Client: The target is a bacterial stress-response A/B barrel domain-containing protein: MIKMIITLNRRKGMTHEEFTDYQRNVHRPLLMSIPEAKQYIRRFVVSYPVPAPRYPEPAYDSVVEAWFDSMADLEALFFSENFLKIVDPDHENFIDLSTFGRIICEEDVVIDGE

The starting binder is an antibody Fv: VH: QVQLVQSGAEVKKPGASVKVSCKASGYTLKRYYINWMRQAPGQGLEWMGWIDGDDGETTYADKFQGRVTFTLDTSISTAYMELSRLRSDDTAVYYCAREPRSLLVNTGFDIWGQGTLVTVSS VL: DVVMTQSPLSLPVTLGQPASISCRSSQSLLDKYGRNALHWYLQKPGQSPQLLIYEASIRYSGVPDRFSGSGSGTDFTLKISRVEAEDVGVYYCMQNLDGLVTFGQGTKLEIK

Predicted starting complex, target first:
């Protein structure tokens, strides 16, 4: 099991609310519309920062986590024609791509919740 | 299965042209570059340029500018490389390879054709 | 005109021993997204090149765990932890920063 973490900041000229609305209501449905997304993604979580008193302003507008059984499955999604043709180009519409972060990692689950 | 299948070996005389085909199967050319390389006998890989599967825009390596032309036939998912005014030192195996056009990952060339031997001899 | 320099150009290795191949670029290969535009290929005798490592350190699917890539910017390394007979061939590093492509000279790995 591997995980990809993606950090995102909004495109210049968008508010945070416009960005979160776009990701939630336009981009996420677009990703879910391709068969490869359901075929290869085991878990998919989008985290949106909330205001937290006494903490610095968030460094990102959102954080995406996607889990895959293997690197082969990750590549089968991201190198697929449907992803490259339909989903990937939409990133330009709401993301400042110069700040795009990506991490491929393994998890060490220390406390498994309920 | 995703594959790139190239046309067969060619024997040419100096001054002629050669056109090598590279057919994509299992996918369309949209959102990929097709890159062309060559490899002279016993030598390393040499990049010749690419063609954009979306719009047919091309970039040619400086060494080949003016002698090489890349084209597409999107109806049959096939890219072509034509090299003109052939010389004996153009004898090489010519490869096509795809490069996903991605904002998320840079794979380099994930799928390569089998290669096409072009022999230029008097 | 990014120049890619590999060393060594010839690498005789005893079966089961580690191997290391260096690739140096004349300029940084970090793109504006923080990705290293550096990839490793193996060309086995009589075959087309095959992708081993992309973005300097990410192993392509189906590539054995004994292959690893490291480095950033201008200095990159491919390591084989334990060389096997099927690892024989010519290894190339390649950069594709800014839509232009350059290969290293190649490193011929042989079993001695």
């Amino acid at each position: 099991m591997i995980k990809m973490i993606i950090t995102l900041n909004r495109r210049k000229g968008m508010t945070h609310e416009e960005f979160t609305d776009y990701q939630r209501n336009v981009h996420r449905p677009l990703l879910m519309s391709i068969p490869e997304a359901k075929q290869y993604i085991r878990r998919f979580v989008v985290s949106y920062p909330v205001p937290a008193p006494r903490y610095p302003e968030p460094a990102y507008d959102s954080v995406v986590e996607a889990w895959f059984d293997s690197m082969a499955d990750l590549e089968a999604l991201f190198f697929s024609e449907n992803f490259l043709k339909i989903v990937d180009p939409d990133h330009e519409n709401f993301i400042d791509l110069s700040t795009f972060g990506r991490i491929i990692c393994e998890e060490d689950v220390v406390i498994d919740g309920e | 299965q995703v594959q790139l299948v190239q046309s067969g070996a060619e024997v040419k005389k100096p001054g002629a042209s050669v056109k090598v085909s590279c057919k994509a199967s299992g996918y369309t050319l949209k959102r990929y570059y097709i890159n062309w390389m060559r490899q002279a006998p016993g030598q390393g890989l040499e990049w010749m340029g690419w063609i954009d599967g979306d719009d047919g825009e091309t970039t040619y390596a400086d060494k080949f500018q003016g002698r090489v032309t890349f084209t597409l036939d999107t109806s049959i998912s096939t890219a072509y490389m034509e090299l003109s005014r052939l010389r004996s030192d153009d004898t090489a195996v010519y490869y096509c390879a795809r490069e996903p056009r991605s904002l998320l990952v840079n794979t380099g060339f994930d799928i390569w054709g089998q290669g096409t031997l072009v022999t230029v001899s008097s | 005109d990014v120049v890619m320099t590999q060393s060594p150009l010839s690498l005789p290795v005893t079966l089961g021993q580690p191997a290391s191949i260096s690739c140096r670029s004349s300029q940084s290969l970090l793109d504006k997204y923080g990705r290293n535009a550096l990839h490793w290929y193996l060309q086995k005798p009589g075959q087309s090149p095959q992708l081993l490592i992309y973005e300097a350190s990410i192993r392509y699917s189906g590539v054995p765990d004994r292959f690893s890539g490291s480095g950033s910017g201008t200095d990159f390394t491919l390591k084989i932890s334990r060389v096997e007979a099927e690892d024989v061939g010519v290894y190339y590093c390649m950069q594709n920063l800014d839509g232009l492509v350059t290969f290293g000279q190649g490193t011929k790995l042989e079993i001695k």

What does the site look like?

Consultant: All structures and binding outcomes here are computed predictions, not laboratory measurements. Numbering runs sequentially along each chain, and HC and LC mark the binder's heavy and light chains.

The site is mostly helical. HC Leu103, Leu104, Val105 and Thr107, in CDR-H3, cover a hydrophobic patch that includes target Phe78, Phe79, Phe83 and Leu97. CDR-H1 meets target Glu81, Leu84 and Lys85, while the light chain makes polar contacts with target Glu75 and Arg102. Each round is compared with the parent sequence, the best design so far.

Client: True or false: HC Ser102→Lys would favor binding.

Consultant: False; it is predicted to disfavor binding. This CDR-H3 serine only grazes target Leu84 and Asp88, and the variant has no reliable bound pose. A long, charged side chain may not fit here.

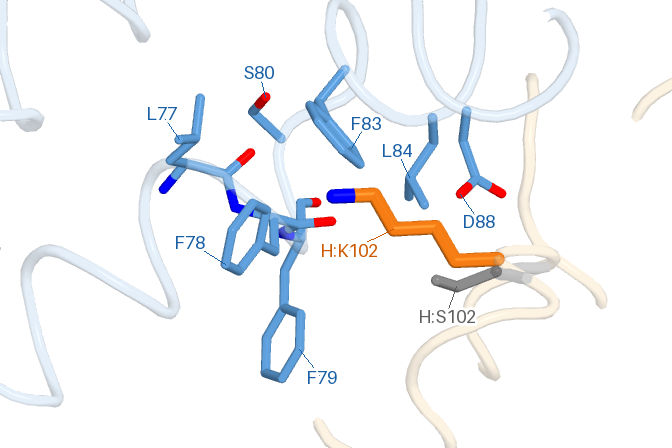
HC Ser102→Lys overlaid on the parent's pose, with the old side chain gray, the new one orange and target residues, including Leu84 and Asp88, blue. In every panel, a dashed line is a polar contact in that particular model; the discussion ignores those that don't recur across predictions.

Client: Would HC Leu103→Asp make the binder better?

Consultant: Probably not; it looks worse. The leucine rests against target Asp88, Glu92 and Leu97, and its backbone hydrogen-bonds to Asp88. The variant cannot be placed confidently, but aspartate would plausibly repel those acids.

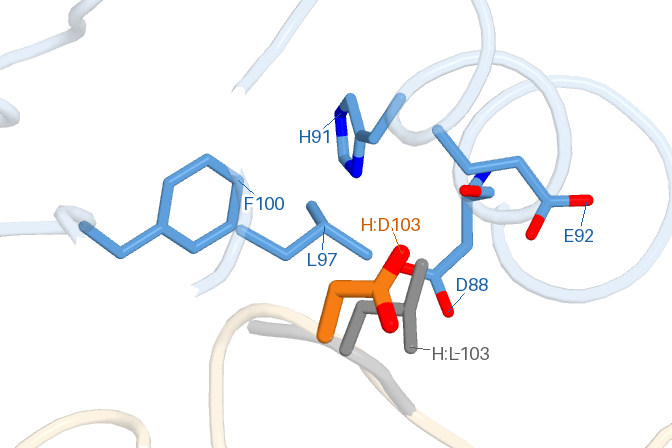
HC Leu103→Asp with target Asp88, Glu92 and Leu97.

Client: Does the HC Arg31→Trp variant bind less or more avidly than the parent sequence?

Consultant: Less avidly, by prediction. This CDR-H1 arginine hydrogen-bonds to the backbone of target Leu84 and lies against Lys85 and Pro89. Tryptophan's placement is uncertain; its rigid ring may be too bulky.

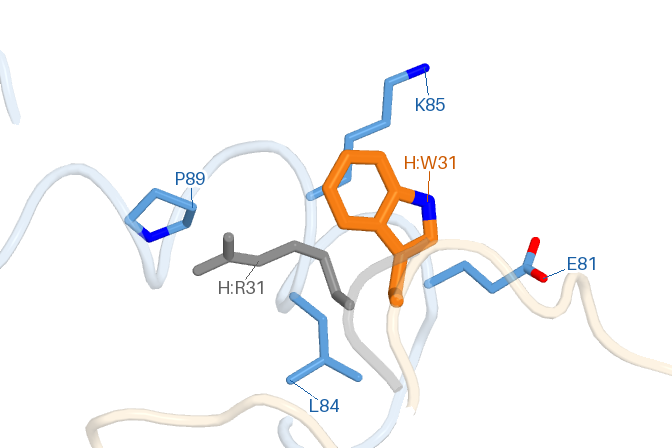
HC Arg31→Trp with target Leu84, Lys85 and Pro89.

Client: Is complex formation favored or disfavored by HC Leu103→Lys with HC Val105→Glu?

Consultant: Disfavored in the prediction, with no dependable pose. The valine touches target Phe79 and Arg102, and the leucine Leu97. Charges probably suit this hydrophobic patch poorly, though neither substitution can be blamed separately.

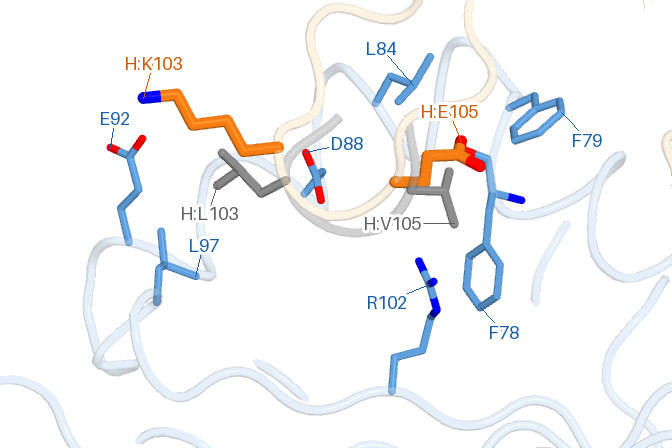
HC Leu103→Lys and Val105→Glu overlaid on the parent's pose, with target Phe79, Leu97 and Arg102.

Client: Predict the outcome of LC Tyr54→His with LC Ser61→Lys.

Consultant: Complex formation is predicted to be disfavored. The framework tyrosine and CDR-L2 serine both hydrogen-bond to target Glu75, and the tyrosine also meets Phe79. The pair may disrupt that arrangement, although its own contacts are unresolved.

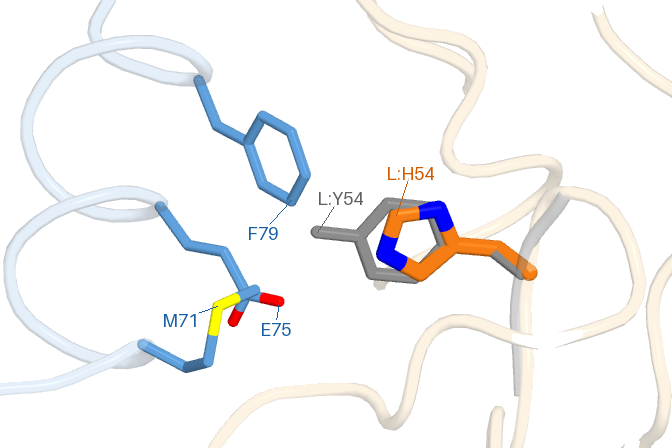
LC Tyr54→His overlaid on the parent's pose, with target Glu75 and Phe79.

Client: Does LC Ile58→Trp improve binding?

Consultant: No, predicted binding is worse. This CDR-L2 isoleucine sits against target Ile104, on a strand. No convincing pose emerges with tryptophan, which may be too large.

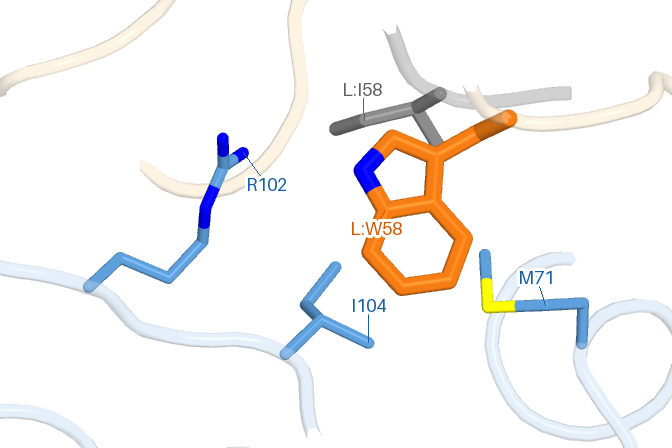
LC Ile58→Trp with target Met71, Arg102 and Ile104.

Client: True or false: HC Val105→Phe would favor binding.

Consultant: True, and the predicted gain is large. Phenylalanine keeps valine's contacts with target Phe79 and Arg102 and reaches Met4, Leu74 and Phe78, apparently filling a hydrophobic pocket that valine leaves partly empty. HC Tyr32 also gains packing and a hydrogen bond with target Glu81, and HC Leu104 meets target His91. This becomes the parent sequence.

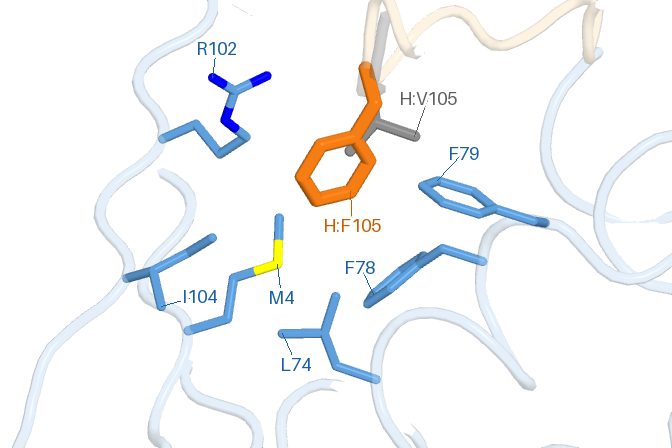
HC Val105→Phe with target Met4, Leu74, Phe78 and Phe79.

Client: Would HC Tyr27→Arg make the binder better?

Consultant: Probably not; it looks worse. Arginine forms a salt bridge with target Glu81, which the tyrosine only brushes. However, HC Thr28 loses a hydrogen bond to that glutamate, HC Tyr32 loses its packing there, and LC Ser61 leaves target Met71. The bridge seems to cost more than it adds.

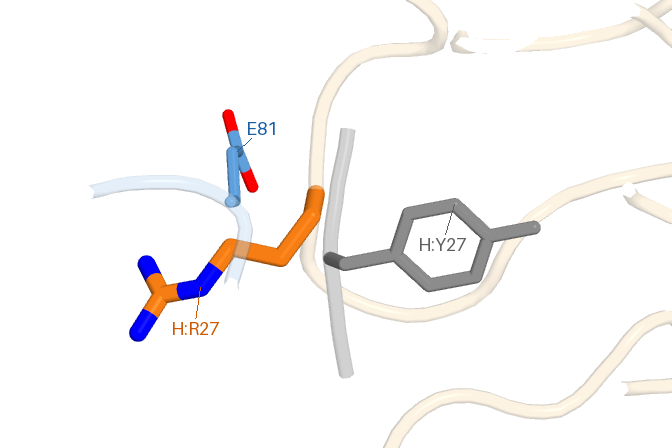
HC Tyr27→Arg with target Glu81.

Client: Does the HC Lys30→Ser variant bind less or more avidly?

Consultant: About equally avidly, as modelled. Either residue at this CDR-H1 position only skims target Glu81 and Lys85, so the parent sequence stays.

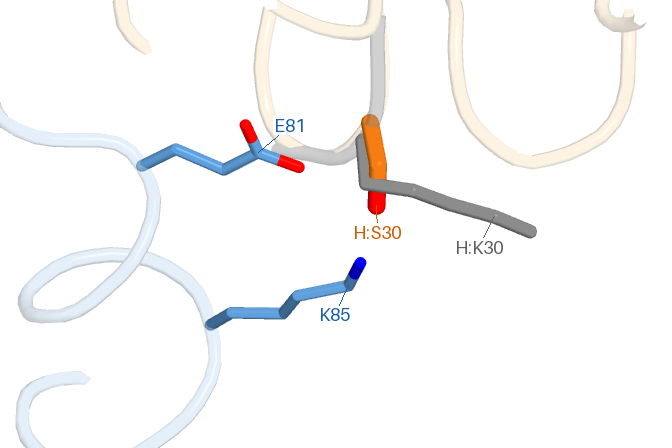
HC Lys30→Ser with target Glu81 and Lys85.

Client: Is complex formation favored or disfavored by HC Arg31→Ala?

Consultant: It is predicted to be favored. Alanine gives up the hydrogen bond to target Leu84 and the contact with Pro89, but nestles against Glu81, Leu84 and Lys85. Given the tryptophan result, small size seems useful, and removing a positive charge beside target Lys85 may help. The substitution is carried forward.

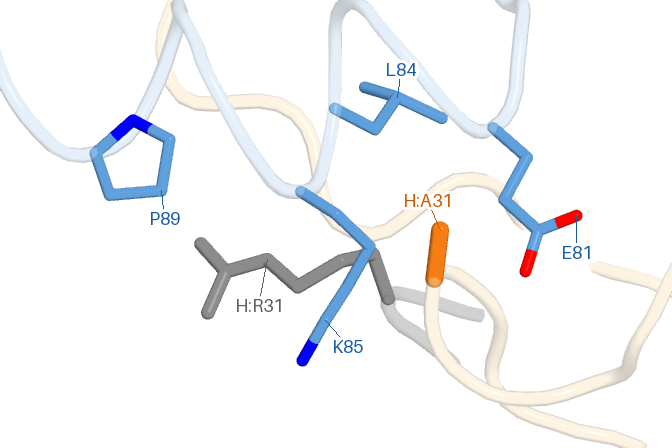
HC Arg31→Ala with target Glu81, Leu84 and Lys85.

Client: Predict the outcome of HC Leu103→Phe with LC Arg35→Gln.

Consultant: Complex formation is expected to be disfavored. Phenylalanine trades target Glu92 for Pro89, and HC Pro100 gains contact with target Leu84. Glutamine, in CDR-L1, removes a like charge near target Arg102. These contacts do not explain the decline.

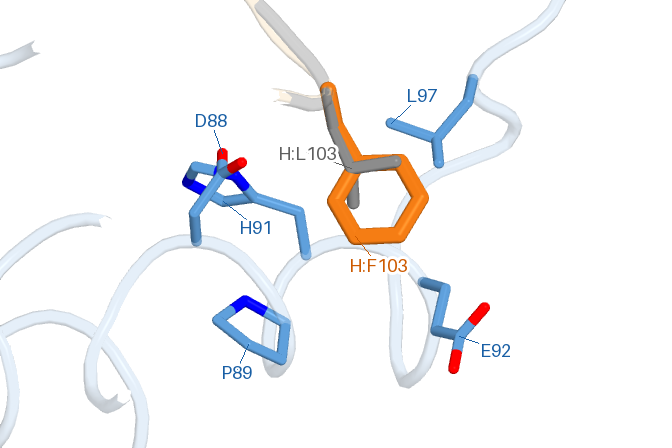
HC Leu103→Phe with target Asp88, Pro89, Glu92 and Leu97.

Client: Does HC Lys30→Ser improve binding now that HC Ala31 is present?

Consultant: No, the prediction is roughly neutral. Lysine now lies against target Lys85; serine keeps that contact and adds a hydrogen bond, which may merely replace one to water. It is not adopted.

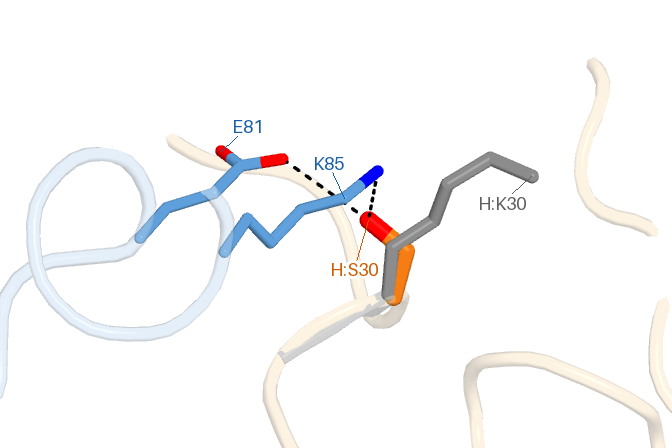
HC Lys30→Ser with target Glu81 and Lys85.

Client: True or false: HC Lys30→Ser with HC Thr107→Pro would favor binding.

Consultant: True, by prediction. Serine retains contact with target Lys85 and hydrogen-bonds to Glu81, while proline touches Phe79 as threonine does. Since serine alone is neutral, proline appears to make the difference, alone or in concert with it, perhaps by stiffening CDR-H3. Both enter the parent sequence.

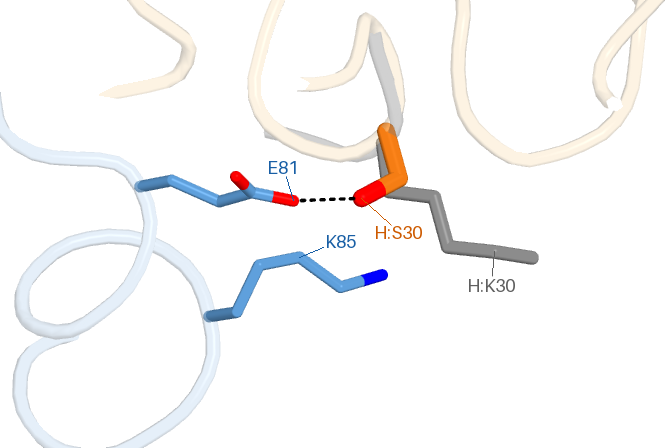
HC Lys30→Ser with target Glu81 and Lys85.

Client: Would LC Lys32→Thr with LC Ile58→Ala make the binder better?

Consultant: Probably not; it looks worse. LC position 32 hardly reaches target Ser98 either way, whereas alanine loses isoleucine's contact with target Ile104. That loss is a plausible cause, but it is not isolated.

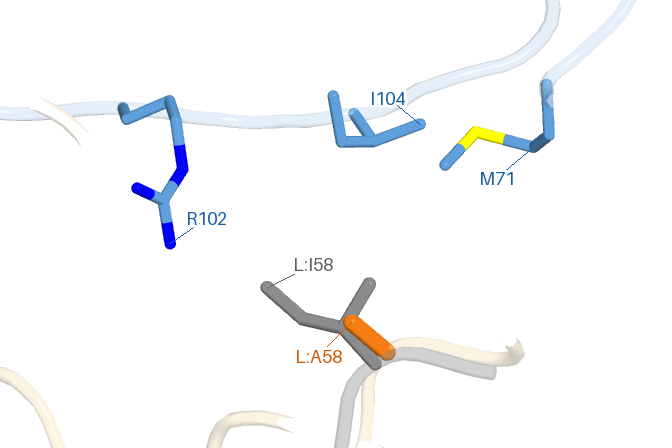
LC Ile58→Ala with target Met71, Arg102 and Ile104.

Client: Does the variant with HC Tyr27→Arg and HC Ser102→Thr bind less or more avidly?

Consultant: Less avidly, as computed. This time arginine finds no stable partner, and HC Thr28 loses its backbone hydrogen bond to target Glu81. Threonine, like serine, only grazes target Leu84 and Asp88. Arginine is already unfavorable alone in an earlier round, so threonine's effect remains unclear.

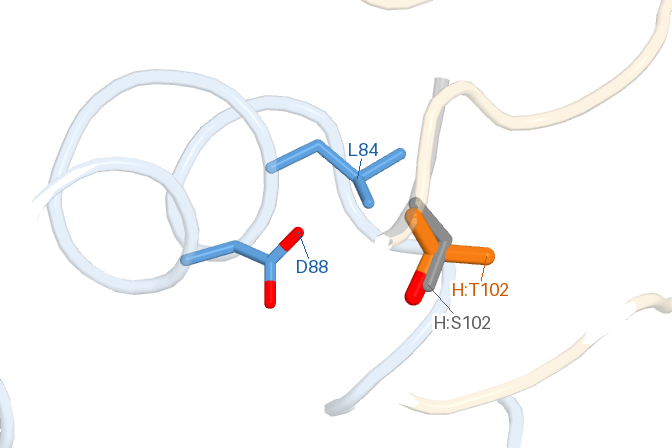
HC Ser102→Thr with target Leu84 and Asp88.

Client: Is complex formation favored or disfavored by LC Arg35→Lys?

Consultant: Neither; it is predicted to be about unchanged. The binder's arginine sits close to target Arg102. Lysine makes only marginal contact but is still positive, which may be why little changes. The parent sequence stays.

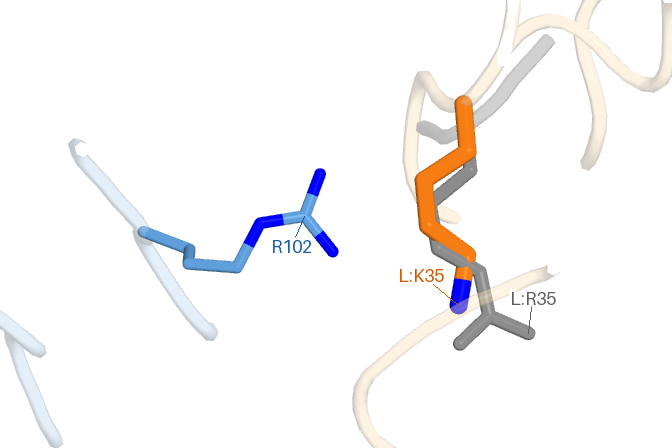
LC Arg35→Lys with target Arg102.

Client: Predict the outcome of HC Pro107→Met with LC Lys32→Asn.

Consultant: Complex formation is predicted to be disfavored. Methionine keeps target Phe79 and adds Glu75, while asparagine, like lysine, scarcely meets Ser98. LC Arg35 no longer sits close to target Arg102, but LC Tyr54 loses its packing against target Phe79. Crowding or a looser loop could be responsible; the two substitutions are not separated.

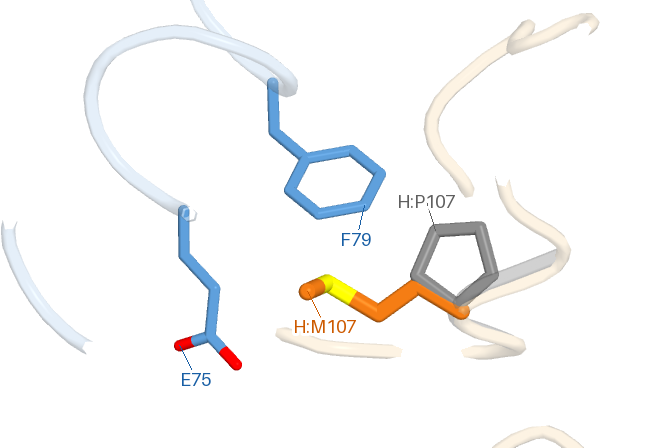
HC Pro107→Met with target Glu75 and Phe79.

Client: Which design is best overall?

Consultant: The one carrying HC Lys30→Ser, Arg31→Ala, Val105→Phe and Thr107→Pro. It is predicted to bind far better than the start, with a confidently modelled interface. Its sequence is: VH: QVQLVQSGAEVKKPGASVKVSCKASGYTLSAYYINWMRQAPGQGLEWMGWIDGDDGETTYADKFQGRVTFTLDTSISTAYMELSRLRSDDTAVYYCAREPRSLLFNPGFDIWGQGTLVTVSS VL: DVVMTQSPLSLPVTLGQPASISCRSSQSLLDKYGRNALHWYLQKPGQSPQLLIYEASIRYSGVPDRFSGSGSGTDFTLKISRVEAEDVGVYYCMQNLDGLVTFGQGTKLEIK

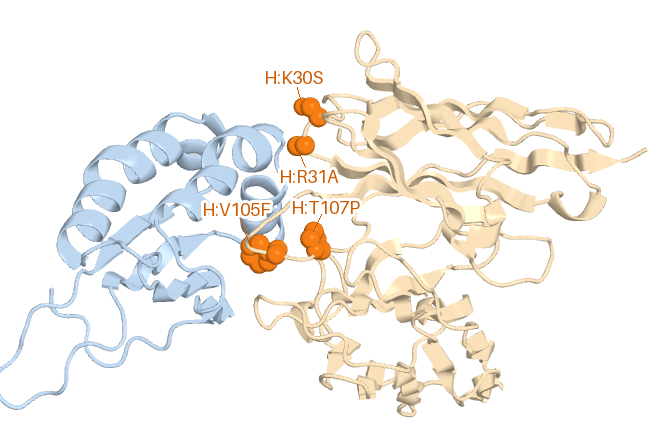
The whole final complex, with the target pale blue, the binder pale orange and side chains that differ from the start as orange spheres.

Client: What does this target want from a binder?

Consultant: The predictions favor a hydrophobic CDR-H3, above all phenylalanine at HC 105, reaching target Met4, Phe78 and Phe79. Leucines at HC 103 and 104 extend that packing, with backbone hydrogen bonds to target Asp88 and Arg102, and proline suits HC 107. In CDR-H1, they favor a small residue at HC 31, with HC Thr28 and Tyr32 hydrogen-bonding to target Glu81.

The preferred light chain keeps LC Tyr54 and Ser61 as hydrogen-bond partners for target Glu75, LC Glu55 paired with target Arg102, and a medium-sized aliphatic residue, LC Ile58, against target Ile104.

The predictions argue against the charges tried at HC 102, 103 and 105, tryptophan at HC 31 or LC 58, and arginine at HC 27, where even a new salt bridge comes with the loss of neighboring contacts.